Swaps in a minibinder against bacterial dihydrofolate reductase

The target was a bacterial dihydrofolate reductase: MTLSLIVAVSKNGFIGKDGSLPWQISEDLKRFRKITSNSVVIMGKNTFLSIGKPLPNRENIVVSTTLKSADGCKVDRSLEEAINSSKENFPNKDIFLIGGYAIYKNGEIFADTLYLTKVDIEVEGDVRLPDFDWESWKEMEREDFFDEGSGINCALIKYAKSP

The starting minibinder was: QETVEQLFERYLNRFLALSGRGKQYFIVDELEELREETAGLSPEEREQAYEEAYERFRREREQQ

This is the structural model for those sequences.
């Protein structure tokens, strides 16, 4: 069982605009699906509302103090509660933190793995990737890919946390 | 000729035109599942499967 962050970021540091992705890169989302299938996914309220419904074939957990319920999802009031309940209820499943800003920022200290897609464009955005402790992350794997639909080059990088 | 990737993107754009771009995670998830399920079918059969999925999606939205 691993606990991972998974996130895509533009060349100029943005992860979101107006509650959704500031690009359309289906090749990244296909990789997201493949990586997170049959796992636990933990997200904040705004990310859940953007996606609009639970992702199939995954255990969906929404972290919120204001949302009372979310059909097809478990609602926990804190990230640490969501992580602990996931480990207890699904000990054989990997856990992915899938956004947004607060989930990534608060989740970095718990994570052992980071999946980062570098999107080789500059975008106009309103949510940045948190300033992670990059010295603690060691690149383990890298896949460069091209998204024909958008014409954008990307790199998917898997990092492991250094001891 | 239209590649598997071009067909996927054509239908992705059709779904998103109907639902809005905020639904990318869910729609890509569903279309990629369909692409995998239709591996080995002829190009015409694969396109028909996408068209049937699109029509179900469209009809369901009209009922909301």
């Amino acid at each position: 069982m691993t606990l991972s962050l998974i996130v895509a970021v533009s060349k100029n540091g943005f992860i979101g605009k107006d509650g959704s992705l500031p690009w359309q890169i289906s090749e990244d989302l296909k990789r997201f699906r493949k990586i997170t299938s049959n796992s636990v996914v933990i997200m904040g309220k705004n990310t859940f509302l953007s996606i609009g419904k639970p992702l199939p074939n995954r255990e969906n957990i929404v972290v919120s103090t204001t949302l009372k319920s979310a059909d097809g999802c478990k609602v926990d009031r804190s990230l640490e509660e969501a992580i602990n309940s996931s480990k207890e209820n699904f000990p054989n499943k990997d856990i992915f933190l899938i956004g947004g800003y607060a989930i990534y920022k608060n989740g970095e200290i718990f994570a052992d793995t980071l999946y980062l897609t570098k999107v080789d464009i500059e975008v106009e955005g309103d949510v940045r990737l948190p300033d992670f402790d990059w010295e603690s992350w060691k690149e383990m794997e890298r896949e460069d890919f091209f998204d024909e639909g958008s014409g954008i080059n990307c790199a998917l990088i898997k990092y492991a946390k250094s001891p | 000729q239209e590649t598997v990737e071009q067909l996927f993107e054509r239908y992705l754009n059709r779904f998103l035109a109907l639902s809005g771009r905020g639904k990318q995670y869910f729609i890509v998830d569903e279309l990629e599942e369909l692409r995998e399920e239709t591996a080995g079918l002829s190009p015409e059969e694969r396109e028909q499967a996408y068209e049937e999925a699109y029509e179900r999606f469209r009809r369901e939205r009209e009922q909301q």

Binding was never measured, and every structure and outcome here is a computed prediction.

Step 1. Binder glycine 22 went to arginine and glutamate 32 to aspartate. Gly22 had grazed target Ser20, Ser50 and Ile51, while Glu32 lay against target Lys30 and Arg33. Carrying both swaps, the binder was predicted to be far weaker than the starting baseline. No reliable pose emerged, so contacts could not explain the loss.

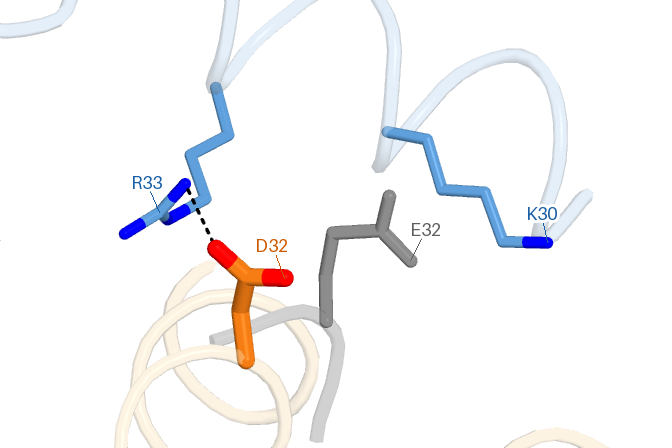
Glutamate 32 to aspartate near target Lys30 and Arg33, with the old side chain gray, the new one orange and target residues blue. The close-ups each come from a single predicted structure, whose polar contacts are dashed; the text follows the consensus of the predictions, so the two can differ.

Step 2. Asparagine 13 went to tyrosine and phenylalanine 26 to tyrosine. Asn13 had hydrogen-bonded to target Gln24, and Phe26 had rested on target Lys53 and Pro56. The modelled interaction lost much of its strength against the baseline. The binder's placement was too uncertain to implicate either swap.

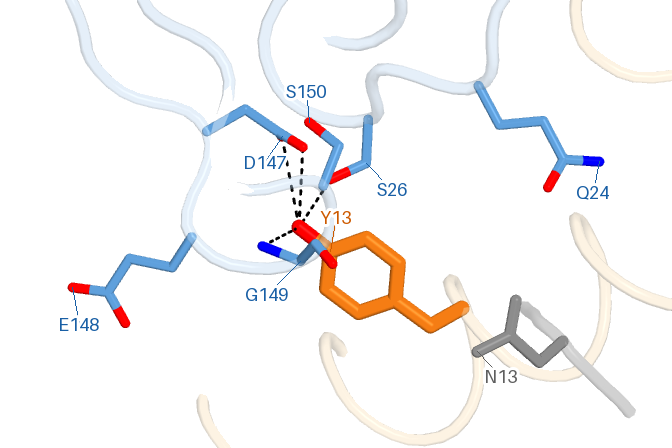
Asparagine 13 to tyrosine near target Gln24, Gly149 and Ser150.

Step 3. Phenylalanine 26 to tyrosine, beside target Lys53 and Pro56, was paired with glutamate 32 to aspartate, beside target Lys30 and Arg33. With these, the binder was predicted to hold the target far less firmly, and had no dependable pose. Aspartate had now featured in two losses, perhaps for lack of reach, but never alone.

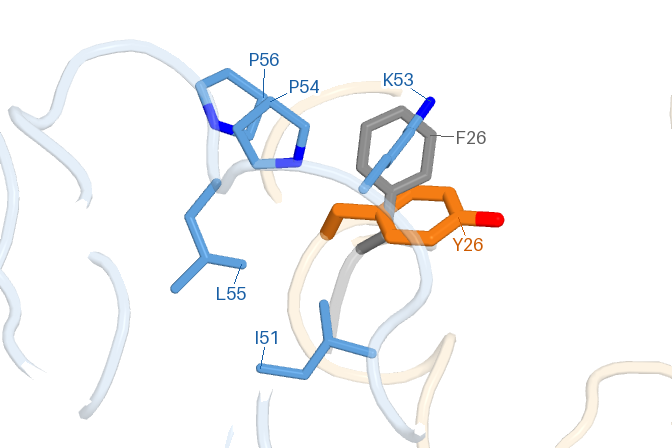
Phenylalanine 26 to tyrosine near target Lys53 and Pro56.

Step 4. The swaps were lysine 23 to glutamine, tyrosine 25 to proline and valine 28 to alanine. Lys23 had skimmed target Ser50 to Gly52; Tyr25 had touched target Leu21, Leu29, Phe32 and Ile51; Val28, target Ser26, Leu29 and Lys30. Together they compromised predicted affinity. Gln23 hydrogen-bonded to the backbone of target Ser50 and Ile51, but Pro25 kept only Ile51 and Ala28 only Leu29. Shrinking both neighbors probably cost too much packing.

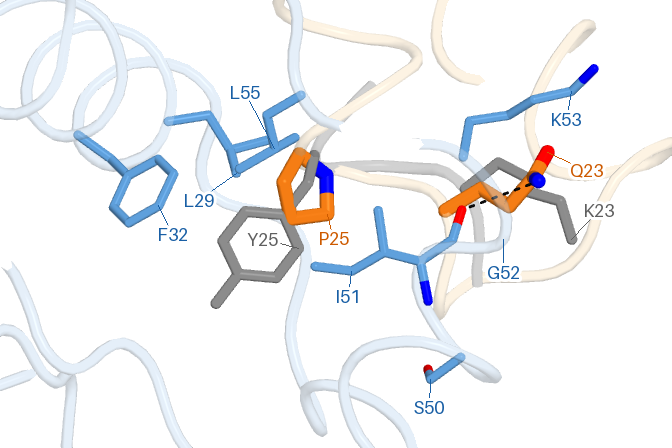
Tyrosine 25 to proline and lysine 23 to glutamine near target Leu29, Phe32, Ser50 and Ile51.

Step 5. Phenylalanine 8 went to leucine and aspartate 29 to histidine. Phe8 had leaned on target Lys30, and Asp29 had formed salt bridges with target Arg33 and Arg58. Computed affinity turned out far lower. There was no trustworthy pose, though removing an acid from beside two arginines was a plausible cause.

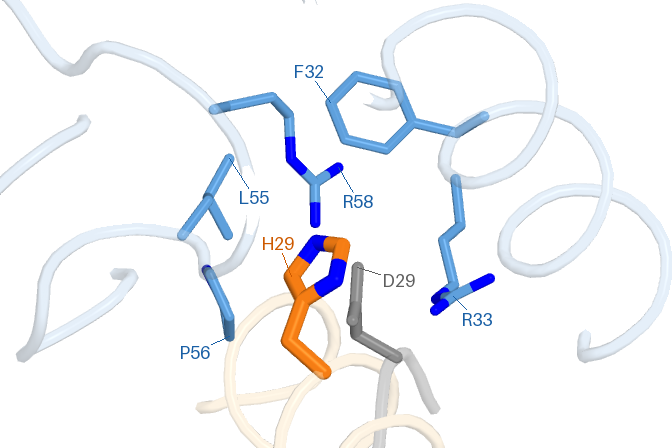
Aspartate 29 to histidine near target Arg33 and Arg58.

Step 6. Leucine 12 went to phenylalanine, glycine 22 to arginine and phenylalanine 26 to tyrosine. Leu12 had touched target Gln24, Gly22 had made only glancing contacts, and Phe26 had covered target Lys53 and Pro56. Bottom line: improved predicted binding, and all three swaps entered the baseline. Phe12 added target Ser26, Arg22 hydrogen-bonded to the backbone of target Asp18 and Gly19, and Tyr26 kept its predecessor's partners. Binder Lys23 gained a backbone hydrogen bond with target Ser50 and binder Glu60 a salt bridge with target Lys53, although binder Asn13 lost its hydrogen bond. The wider footprint probably helped, but no single swap could be credited.

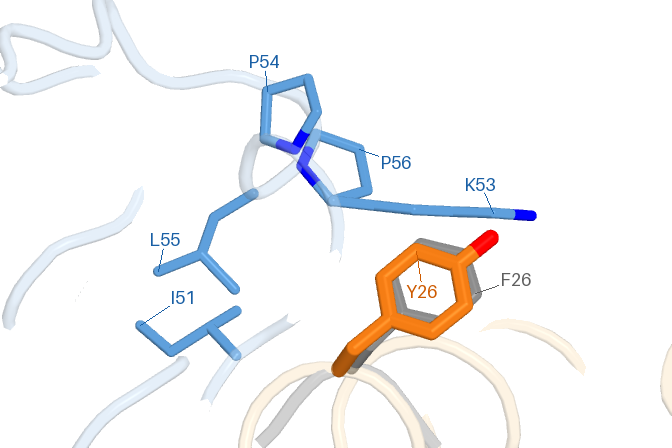
Phenylalanine 26 to tyrosine beside target Lys53 and Pro56.

Step 7. Glutamate 9, phenylalanine 12 and lysine 23 each went to methionine. Glu9 had hydrogen-bonded to target Ser26, Phe12 had covered target Gln24 and Ser26, and Lys23 had bonded to target Ser50 through its backbone. Carrying these, the binder was expected to be weaker than the baseline. Met23 kept its bond, but Met9 and Met12 only brushed the target, and binder Phe8 left target Lys30. The first helix had probably loosened.

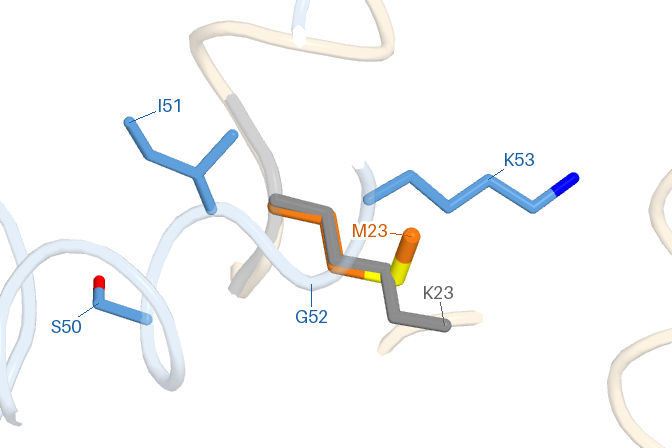
Lysine 23 to methionine near target Ser50, Ile51, Gly52 and Lys53.

Step 8. Glutamate 9 went to aspartate, valine 28 to glutamate and aspartate 29 to serine. The old residues had respectively engaged target Ser26, the Leu29 patch, and Arg33 and Arg58. The predicted interaction lost a great deal of strength, with no credible pose. Putting charge against a leucine while removing the arginines' partner may have been responsible.

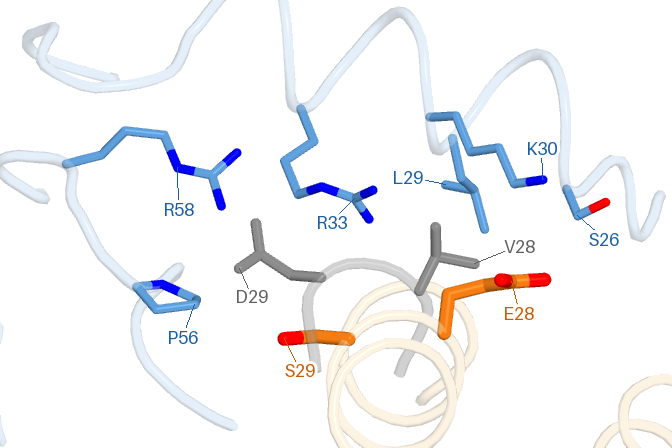
Valine 28 to glutamate and aspartate 29 to serine near target Leu29, Arg33 and Arg58.

Step 9. Phenylalanine 12 went to histidine and tyrosine 25 to isoleucine. Phe12 had sat on target Gln24 and Ser26, and Tyr25 on the hydrophobic patch around target Phe32. With these, the modelled binder held the target less firmly. Ile25 lost target Leu21 but kept Leu29, Phe32 and Ile51, whereas His12 merely grazed target Ser26. The smaller, more polar ring at 12 may have packed poorly.

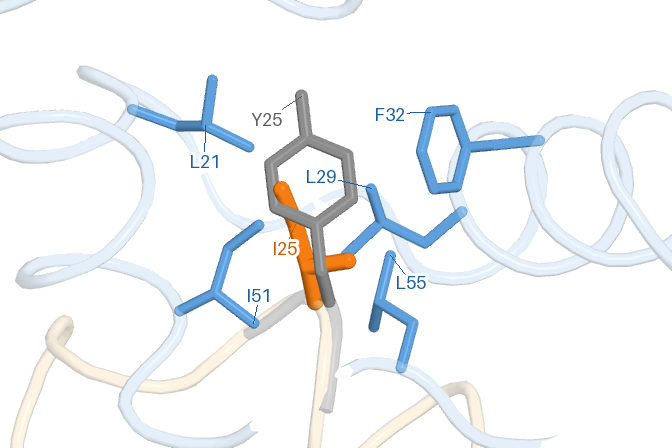
Tyrosine 25 to isoleucine near target Leu21, Leu29, Phe32 and Ile51.

Step 10. Arginine 21 went to glutamine, lysine 23 to leucine and glutamate 36 to alanine. Arg21 had brushed target Ser20 and Gln24, Lys23 had lain along target Ser50 to Gly52, and Glu36 had paired with target Arg33. The swaps severely compromised predicted affinity. No pose was dependable, leaving the missing salt bridge only a suspect.

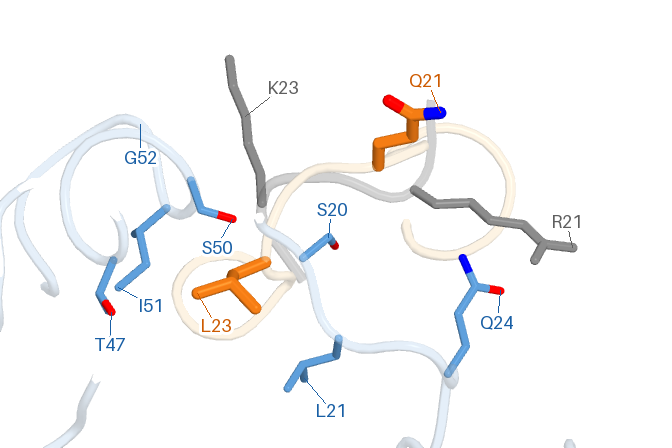
Lysine 23 to leucine and arginine 21 to glutamine near target Ser20, Gln24, Ser50 and Ile51.

Step 11. Leucine 16 went to glutamate, arginine 21 to phenylalanine and glutamate 33 to proline. Leu16 had rested on target Gln24, Arg21 had made little contact, and Glu33 had paired with target Arg33. Predicted affinity came out far lower. The pose was unreliable, but proline within the second helix could have distorted it.

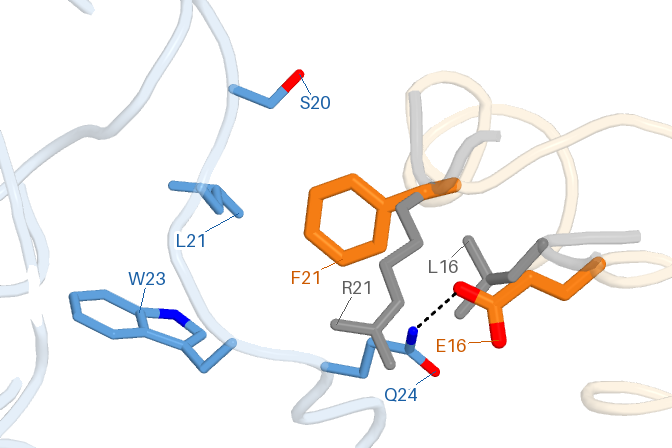
Arginine 21 to phenylalanine and leucine 16 to glutamate near target Ser20 and Gln24.

Step 12. Leucine 16, against target Gln24, went to aspartate, and tyrosine 26, against target Lys53 and Pro56, to tryptophan. Bottom line: much poorer predicted binding. Asp16 hardly reached the target, Trp26 lost Pro56, and the bonds from binder Lys23 and Glu60 disappeared. A short acid probably packed badly, and the larger ring may have shifted the binder.

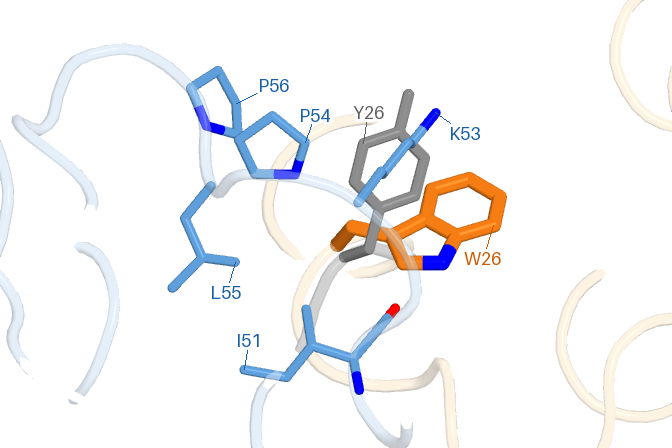
Tyrosine 26 to tryptophan near target Lys53 and Pro56.

Step 13. Aspartate 29 went to glutamate and glutamate 33 to phenylalanine. Both had formed salt bridges with target Arg33, and Asp29 also with Arg58. Carrying these, the binder was predicted to be about as strong as the baseline, which stayed unchanged. Glu29 kept both bridges, while Phe33 only skimmed the arginine. Charge apparently mattered more than length at 29, and the bridge from 33 seemed dispensable here.

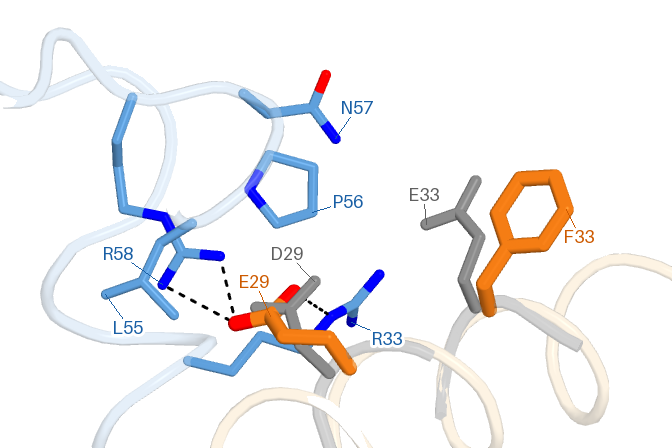
Aspartate 29 to glutamate and glutamate 33 to phenylalanine near target Arg33 and Arg58.

Step 14. Glutamate 9 went to aspartate and glutamate 36 to glutamine. Glu9 had hydrogen-bonded to target Ser26, close to acidic Asp147, and Glu36 had paired with target Arg33. The computed interaction weakened sharply against the baseline. Asp9 instead paired with target Lys30, near acidic Glu27, Gln36 made no lasting contact, and binder Glu33 also lost its salt bridge. Shortening one acid and neutralizing another probably let the binder slip.

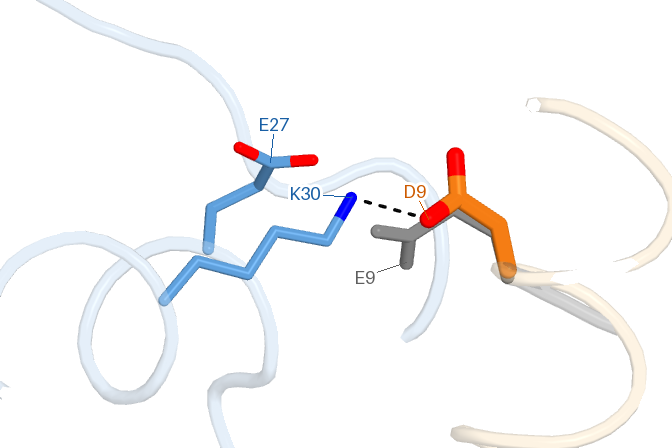
Glutamate 9 to aspartate near target Glu27 and Lys30, with the old binder overlaid on the new pose.

Step 15. Asparagine 13 went to tyrosine and leucine 16 to valine. Asn13 had no lasting contact in this baseline, and Leu16 touched target Gln24. With these, the binder was predicted to hold the target more firmly, and both were carried forward. Tyr13 hydrogen-bonded to the backbone of target Gln24, Gly149 and Ser150, while Val16 stayed on Gln24. The long, hydroxyl-tipped ring probably helped by spanning two target loops, though its loss in step 2 suggested that it depended on the accompanying residues.

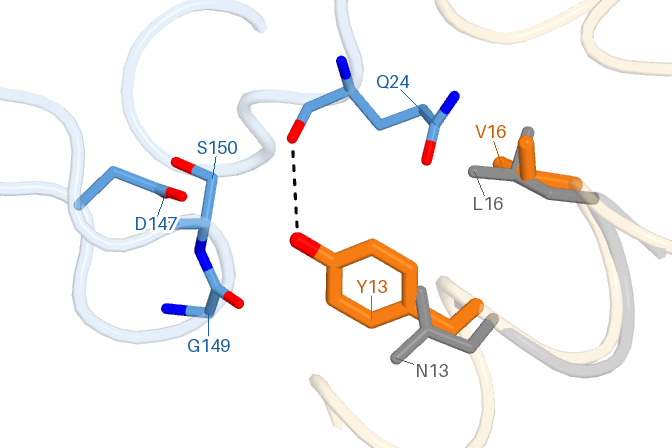
Asparagine 13 to tyrosine and leucine 16 to valine near target Gln24, Gly149 and Ser150.

Step 16. Glutamate 5, paired with target Lys30, went to alanine, and aspartate 29, paired with target Arg33 and Arg58, to tryptophan. The swaps badly compromised modelled affinity. Ala5 lost contact, and Trp29 lay against target Arg33, Pro56 and Asn57 without salt bridges. Extra packing apparently could not replace the lost charge pairing.

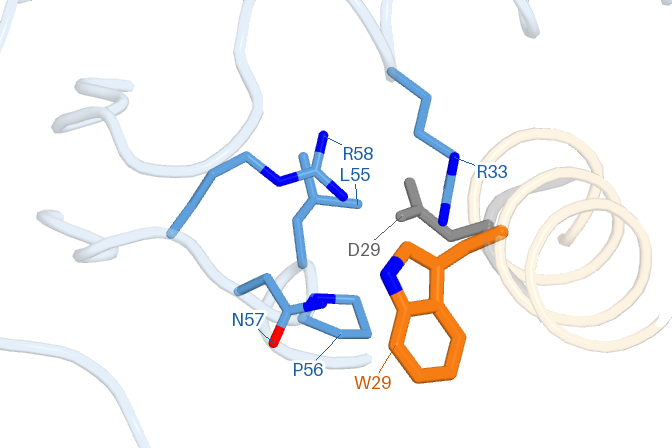
Aspartate 29 to tryptophan near target Arg33, Pro56, Asn57 and Arg58.

Step 17. Arginine 21 went to glycine and tyrosine 25 to proline. Arg21 had hydrogen-bonded to the backbone of target Pro22, and Tyr25 had touched target Leu21, Leu29, Phe32 and Ile51. Predicted affinity turned out higher, and both joined the baseline. Gly21 only grazed target Ser20, while Pro25 kept all but Leu21, unlike in step 4, where Val28 had also shrunk. The contacts did not explain the gain. Perhaps glycine eased the loop's turn, or proline suited the start of the helix.

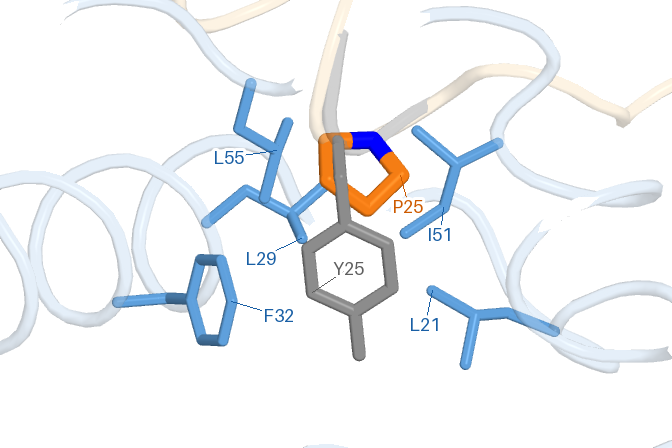
Tyrosine 25 to proline near target Leu21, Leu29, Phe32 and Ile51.

Step 18. Glutamate 32 went to leucine and glutamate 33 to glutamine. Glu32 had lain against target Lys30 and Arg33, and Glu33 had paired with that arginine. Bottom line: far poorer predicted binding, without a convincing pose. Since Glu33 had been replaceable in step 13, suspicion fell on losing Glu32, or both charges together.

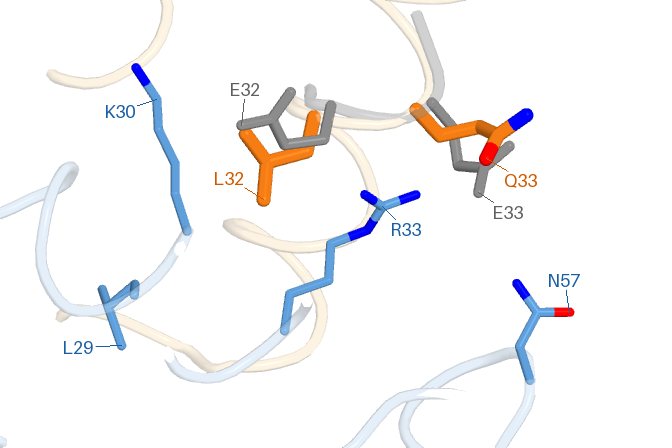
Glutamate 32 to leucine and glutamate 33 to glutamine near target Lys30 and Arg33, with the variant overlaid on the earlier pose.

Step 19. Valine 4 went to phenylalanine, lysine 23 to glutamine and valine 28 to alanine. Val4 had no lasting contact, Lys23 met target Ser50 and Ile51, and Val28 met target Ser26, Leu29 and Lys30. Carrying these, the binder was predicted to be weaker than the baseline. Phe4 and Gln23 left the contacts unchanged, but Ala28 kept only Leu29, as in step 4, making lost packing the likeliest cause.

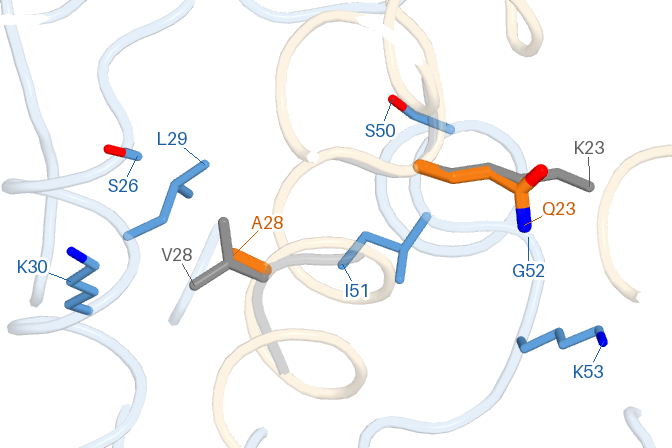
Lysine 23 to glutamine and valine 28 to alanine near target Ser26, Leu29, Lys30, Ser50 and Ile51.

The best design combined the swaps from steps 6, 15 and 17. It had a confidently modelled interface and was predicted to bind far better than the start: QETVEQLFERYFYRFVALSGGRKQPYIVDELEELREETAGLSPEEREQAYEEAYERFRREREQQ

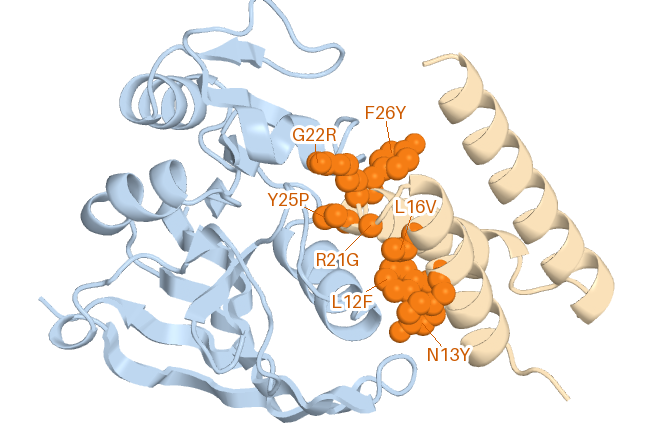
The final complex, with the target pale blue, the binder pale orange and side chains changed from the start as orange spheres.

Although no swap was tested alone, the predictions favored an acidic face toward the target's basic residues: aspartate or glutamate at binder position 29 for target Arg33 and Arg58, backed by binder Glu32 and Glu36. Beside that, they favored binder Pro25 and Val28 on the hydrophobic patch around target Leu29, and Tyr26 on target Lys53 and Pro56. On the binder's first helix, they preferred Glu9, Phe12, Tyr13 and a nonpolar residue at 16, facing target Gln24, Ser26 and the Gly149 loop. In the binder's loop, they favored Gly21 with Arg22 reaching the target's backbone.

The predictions argued against removing the acid at binder position 29 or 36, shortening or replacing Glu9 or Glu32, shrinking Val28, placing an acid at 16 or 28, tryptophan at 26, and proline in mid-helix. Several retained swaps had also appeared in losing variants, so the support was for their combination.